# A nanobody against the helical face of a MafI immunity protein

A glutamate near the end of a helix marks this site on a MafI family immunity protein from Bacteroidota. Other acidic residues lie around it, and farther along the surface, nonpolar side chains mix with lysine and asparagine.

The target sequence, possibly a single domain of the protein: MKLKSIFGNTLKNEIRDLSENILNDQWKSRIESTEIDSAGIMDCEEIISEFLEQNEFGCAFEHLTYVISETETNLTSEQANRIKQLNKKLNS

The starting nanobody (VHH): QVQLQESGGGLVQPGGSLRLSCAASGFTFGVYAMGWVRQAPGEGREWVSAITGRGGKTYYADSVKGRFTIARDNVKNTLYLLMDSLKSDDTAVYYCARALLPTVDDADDYDYWGQGTQVTVSS

Predicted complex (target, then binder):
Amino acid sequence: MKLKSIFGNTLKNEIRDLSENILNDQWKSRIESTEIDSAGIMDCEEIISEFLEQNEFGCAFEHLTYVISETETNLTSEQANRIKQLNKKLNS
Amino acid sequence: QVQLQESGGGLVQPGGSLRLSCAASGFTFGVYAMGWVRQAPGEGREWVSAITGRGGKTYYADSVKGRFTIARDNVKNTLYLLMDSLKSDDTAVYYCARALLPTVDDADDYDYWGQGTQVTVSS
């Protein structure tokens, strides 16, 4: 739709969209059914959102990658490429 | 500034052992998975081993399984590679690297690298 084409992606929106795409409802159900009690995992959505609202994009991205690694979350090739592209933008 | 500095390389005979160390600074070490990647002369980079940030999972290339052990000390901000039963094919520069992705069997999945330490296995 034309309204969607008016909005460009921002770094904030890209990180939010990717984190929601990876840490989706199926992911949440899997994590809730495990006995993982690691810091920053069960409340990761709130943590990432708070960093994004404070424009701490590096910290938000870092937390996303931490959660993915600690929970051994499988990524599609597209998701992995988006992580790599975001890393370039945040560390260029 | 992210800094990774490897040490512990050297010349050893086949069947020998070495322990590599990597001192990390400039970032929160314990939240990043870390890995070892090696490069022999005239060859591309070869992933060797990785460990998760909390150390709960370790991963090894088939070529080193059973001979190498990756470990980390998050109090000392240090990554280790214990190498046993060394072969001439293990001769390479060994790099400590910070992982970008959770399971990393591709050198392109690392975003910061040390300067490397030379390991030479020769009779």

Both chains are numbered sequentially, without an antibody numbering scheme. Nothing here is measured: the structures are computed, and every effect on binding is a judgement drawn from a prediction of the interface.

At the start, the nanobody's CDR2 loop faces that glutamate, target Glu70, and nearby Glu72. CDR1 rests on target Glu62 and Tyr66, while CDR3 covers target Phe61, Ile83, Lys84 and Asn87. Each step mutates the reference, meaning the best design so far, and is compared with it.

## CDR2 and CDR3 across the helices

Step 1 makes A33G, G55R and P102G, and predicted binding is reduced. In the reference, binder Pro102 lies against target Ile68, binder Ala33 grazes target Ser69, and binder Gly55 has no lasting partner. The variant cannot be placed reliably, so its contacts are unknown. Two new glycines may loosen the loops, though no single mutation can be blamed.

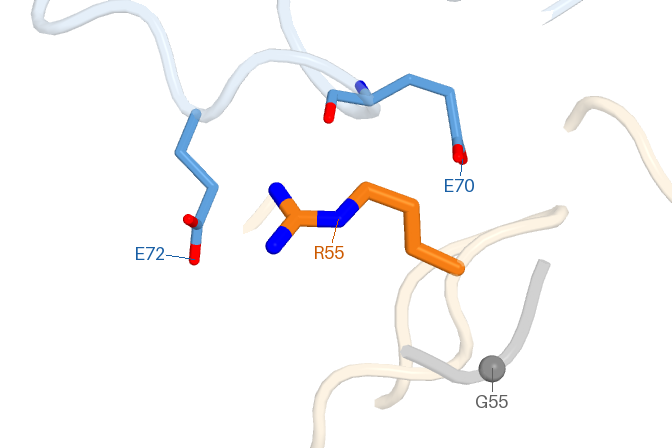
G55R overlaid on the reference pose, with the old residue in gray, the new one in orange, and target Glu70 and Glu72 in blue. Here and below, any dashes link polar atoms that lie close in one sampled model; a bond that most other predictions lack is treated as absent in the text.

In step 2, A33H, R54G and L101M are predicted to be damaging. Binder Arg54 starts with a hydrogen bond to target Tyr66 and lies along Glu70, while binder Leu101 leans on target Ile83 and Lys84. No dependable pose emerges for the variant. Lost side-chain contact could matter, as could crowding by histidine near target Ser69.

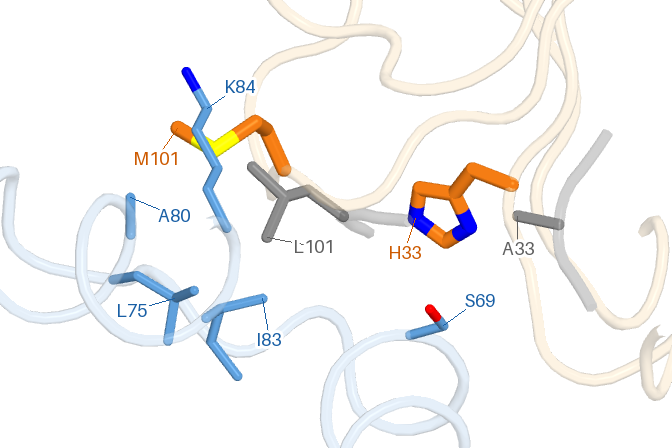
L101M and A33H, with target Ser69, Leu75, Ala80, Ile83 and Lys84.

Step 3 combines G53R, R54Y and Y59R for a predicted loss. The reference hydrogen-bonds to target Glu70 through the backbone of binder Gly53 and Arg54, and to target Glu72 through binder Tyr59. Arginines might seem suited to these acids, yet the variant's placement is uncertain. Charge alone is apparently not enough.

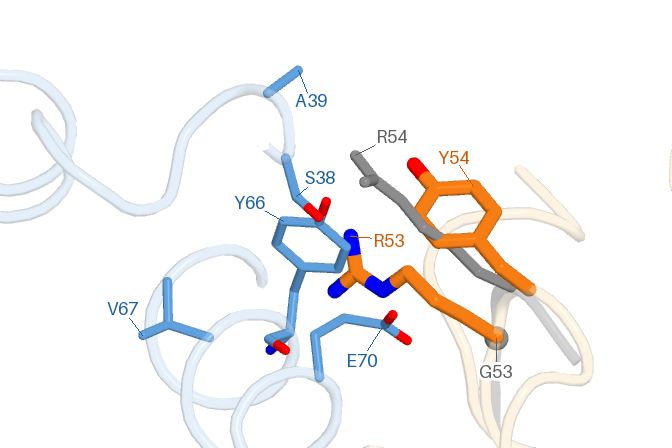
R54Y and G53R overlaid on the reference pose, near target Ser38, Tyr66 and Glu70.

With L100N and D109P in step 4, predicted binding is reduced. Binder Leu100 nestles among target Phe61, Ile83, Lys84 and Asn87, and binder Asp109 forms a salt bridge with that lysine. The variant has no clear binding mode. Asparagine is probably too polar to replace the leucine, and proline cannot supply the charge.

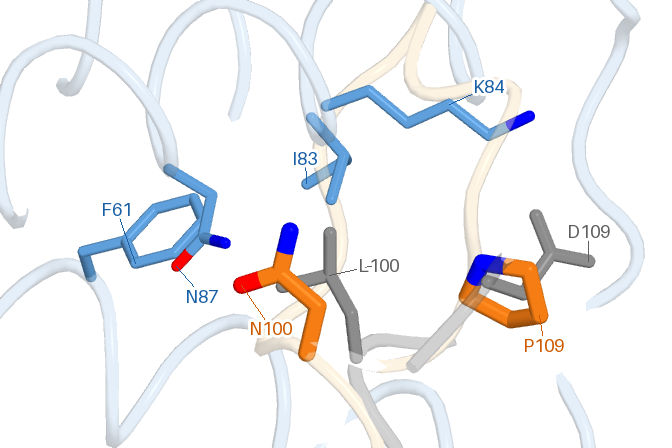
L100N and D109P overlaid on the reference pose, with target Phe61, Ile83, Lys84 and Asn87.

Step 5, G53I with Y59G, gives a predicted loss. Glycine removes the side chain that bonds to target Glu72, and isoleucine adds branched bulk where the binder backbone meets target Glu70. Either could explain why the variant finds no settled position.

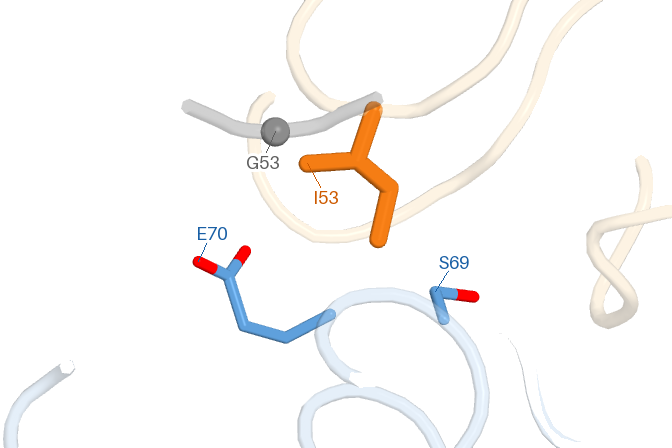
G53I beside target Ser69 and Glu70.

The step 6 set of G53Y, R54G and P102A is predicted to be damaging. It alters both binder residues whose backbone holds target Glu70 and trims the one on target Ile68, leaving the pose unresolved. Arginine, isoleucine and tyrosine at binder position 53 all accompany losses, which suggests little room there, although none is tested alone.

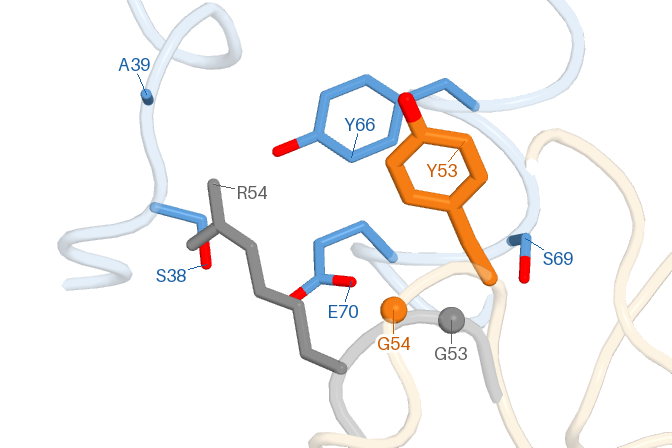
G53Y and R54G, with target Ser38, Tyr66, Ser69 and Glu70.

## Around target Glu70 and Glu62

Step 7 introduces T52Y and D111Y, and predicted binding is reduced. Binder Thr52 only brushes target Ser69 and Glu70, as binder Asp111 does target Asn87. The variant yields no trustworthy contacts. A light touch need not mean there is space for an aromatic ring.

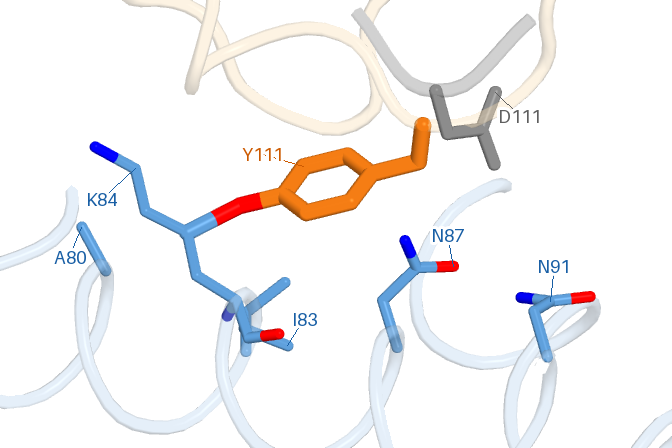
D111Y near target Ile83, Lys84, Asn87 and Asn91.

Step 8 pairs G30S with T52N, and the predicted gain is large. Binder Asn52 makes a hydrogen bond to target Glu70, which threonine scarcely reached, while binder position 30 stays without a steady partner. Binder Lys57 also gains a salt bridge to target Glu72 and a bond to the Glu70 backbone, although binder Arg54 loses its bond to target Tyr66. The longer reach of the amide is the likelier cause, but an indirect effect of serine cannot be excluded. Both mutations enter the reference.

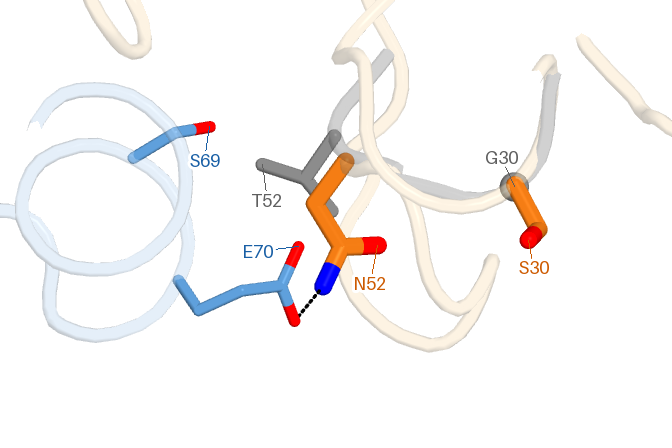
T52N and G30S, with target Ser69 and Glu70.

In step 9, T28K and Y32N are predicted to be severely damaging. Binder Tyr32 both rests against and hydrogen-bonds to target Glu62, which binder Thr28 just skims. The variant cannot be positioned with confidence. Losing the ring may weaken CDR1's hold, and a lysine near the acid evidently does not rescue the pair.

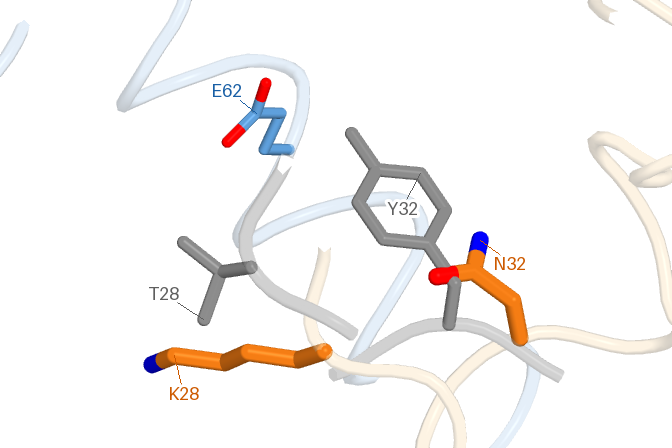
Y32N and T28K around target Glu62.

Step 10 makes R54S, K57I and P102F, and predicted binding is improved. By now, binder Arg54 bonds to target Ser38 and the Asp37 backbone. Serine gives these up and engages target Glu70 through both backbone and hydroxyl. Binder Ile57 loses the lysine's polar bonds but stays against target Glu72, and binder Phe102 contacts target Ser69 where proline met Ile68. A short donor seems to suit Glu70, though the three mutations share the credit and are all carried forward.

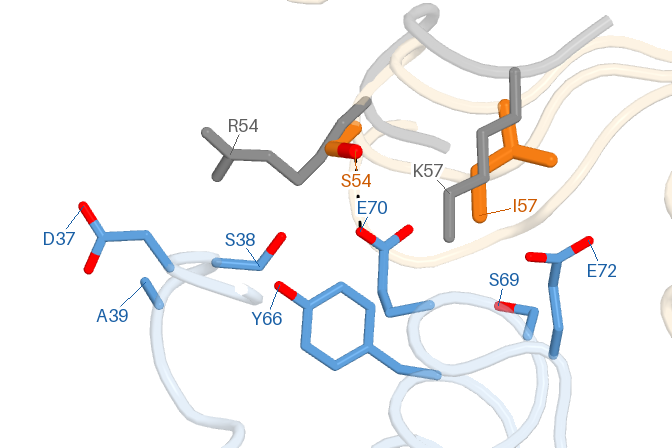
R54S and K57I, with target Asp37, Ser38, Glu70 and Glu72.

Step 11 applies N52T and S54R, and the result is a large predicted loss. These return two binder positions to their starting residues, removing the amide and hydroxyl that bond to target Glu70, and the pose becomes uncertain. This supports the importance of Asn52 and Ser54 as a pair in this binder, without separating them.

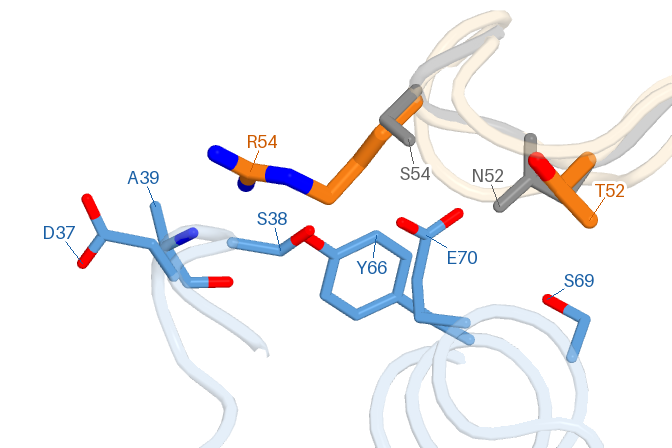
S54R and N52T overlaid on the reference pose, near target Asp37, Ser38, Ser69 and Glu70.

## The flanks at target Glu72 and Tyr66

With Y59N and D108V in step 12, predicted binding is reduced. Binder Tyr59 hydrogen-bonds to target Glu72, whereas asparagine makes no stable contact, probably because it is too short. Binder Val108 likewise loses the aspartate's faint touch on target Lys84. The missing tyrosine bond is the more obvious cost.

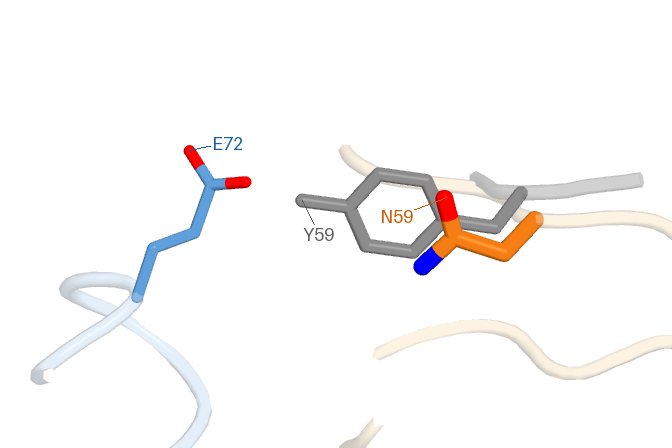
Y59N opposite target Glu72.

Step 13 brings together V31Y, I57R and L100H, which are predicted to be strongly damaging. All three replace aliphatic binder residues: Val31 on target Glu62 and Tyr66, Ile57 on target Glu72, and Leu100 by target Phe61 and Ile83. No reliable pose remains. Histidine, like asparagine earlier, may be too polar for the leucine's place.

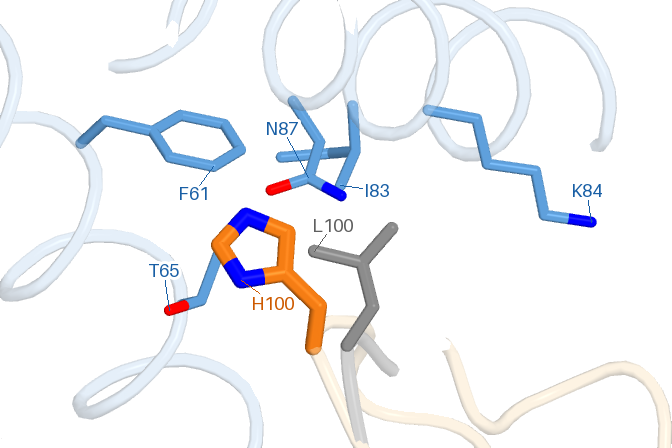
L100H overlaid on the reference pose, among target Phe61, Thr65, Ile83, Lys84 and Asn87.

In step 14, V31E and Y32N produce a predicted loss. Binder Glu31 still lies against target Glu62 and Tyr66, but it puts a negative charge beside the target's acid. Binder Asn32 keeps the same kinds of contact with target Glu62 that tyrosine makes. Repulsion is a plausible cause, although Y32N also appears in the step 9 loss and may contribute.

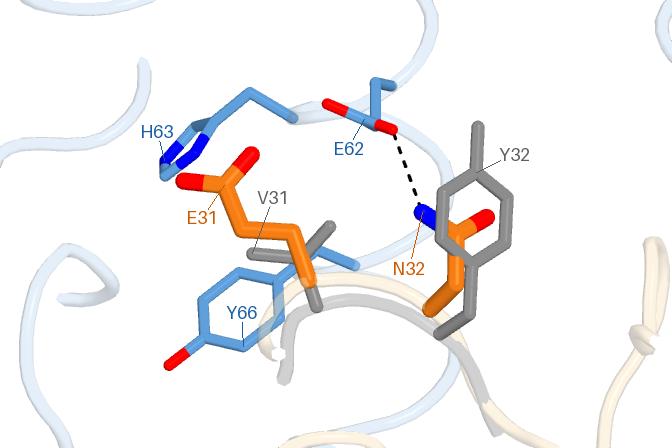
V31E and Y32N, with target Glu62, His63 and Tyr66.

## The target's loops and the patch around Ile83

The step 15 combination of G56K, L101I and V104S is predicted to be advantageous. Binder Lys56 forms a salt bridge with target Asp37, where glycine had no partner. Binder Leu101 sits on target Ala80 and Ile83, and isoleucine shifts that contact to Leu75 and Ala80. Binder position 104 has no steady contact either way, while its neighbour Thr103 comes to rest on target Glu72. The charge pair and the altered packing may both help, and all three mutations join the reference.

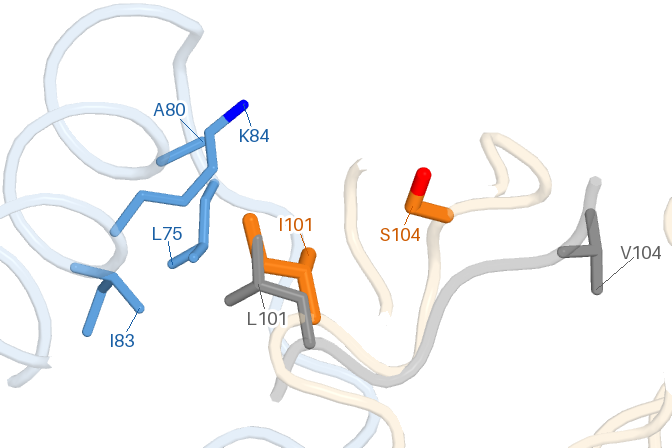
L101I and V104S, with target Leu75, Ala80, Ile83 and Lys84.

Step 16 makes S54W, I101Y and F102Y, and predicted binding is sharply reduced. Tryptophan removes the binder hydroxyl that bonds to target Glu70. The tyrosines bring bulk and polarity to binder positions that touch target Leu75, Ala80 and Ser69. Crowding is a reasonable guess, but the variant's pose is too uncertain to confirm it.

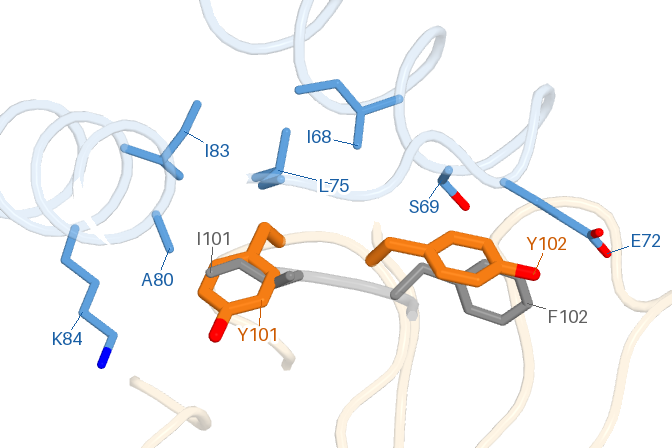
I101Y and F102Y near target Ser69, Leu75, Ala80 and Ile83.

For step 17, T28E and L100P give a large predicted loss. Proline removes the leucine's reach toward target Phe61 and Ile83 and constrains the CDR3 backbone. Binder Glu28 adds an acid where threonine grazed target Glu62. With no convincing placement for the variant, either or both may be responsible.

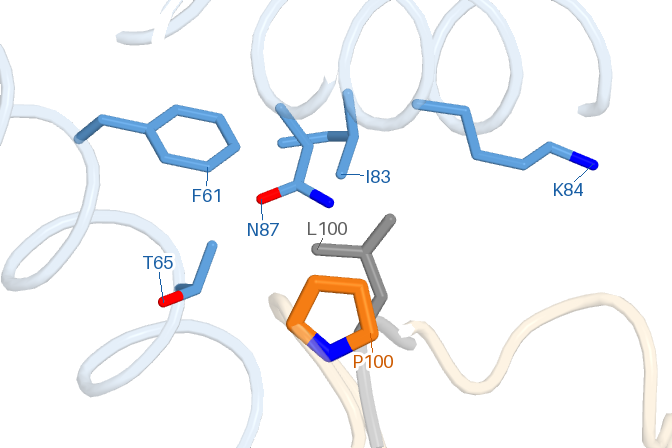
L100P overlaid on the reference pose, with target Phe61, Thr65, Ile83, Lys84 and Asn87.

## The interface as a whole

The best design is the reference from step 15, carrying G30S, T52N, R54S, G56K, K57I, L101I, P102F and V104S. Its predicted binding is greatly improved over the start, and its interface is modelled with confidence.

Its sequence: QVQLQESGGGLVQPGGSLRLSCAASGFTFSVYAMGWVRQAPGEGREWVSAINGSGKITYYADSVKGRFTIARDNVKNTLYLLMDSLKSDDTAVYYCARALIFTSDDADDYDYWGQGTQVTVSS

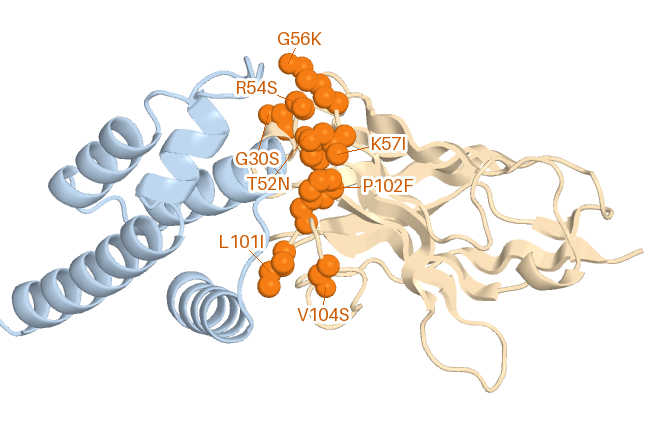
The whole final complex, with the target in pale blue, the binder in pale orange, and side chains that differ from the start as orange spheres.

The predictions favor a binder that surrounds target Glu70 with compact hydrogen-bonding groups: asparagine at 52, the bare backbone of glycine at 53, and serine at 54. Beside these, binder Lys56 pairs with target Asp37, while binder Ile57 and the long reach of Tyr59 hold target Glu72.

In CDR3 they favor aliphatic side chains at 100 and 101 for the target's Phe61, Leu75, Ala80 and Ile83, with phenylalanine at 102 over target Ser69. Polar contacts border this patch, joining binder Thr103, Asp109 and Asp111 to target Asn74, Lys84 and Asn87, respectively. In CDR1, a small nonpolar residue at 31 and tyrosine at 32 suit target Glu62.

The predictions disfavor bulky residues at binder positions 52 to 54, a short side chain at 59, polar residues or proline at 100, and acids near target Glu62. Because every step changes several residues, these preferences are better supported in combination than one by one.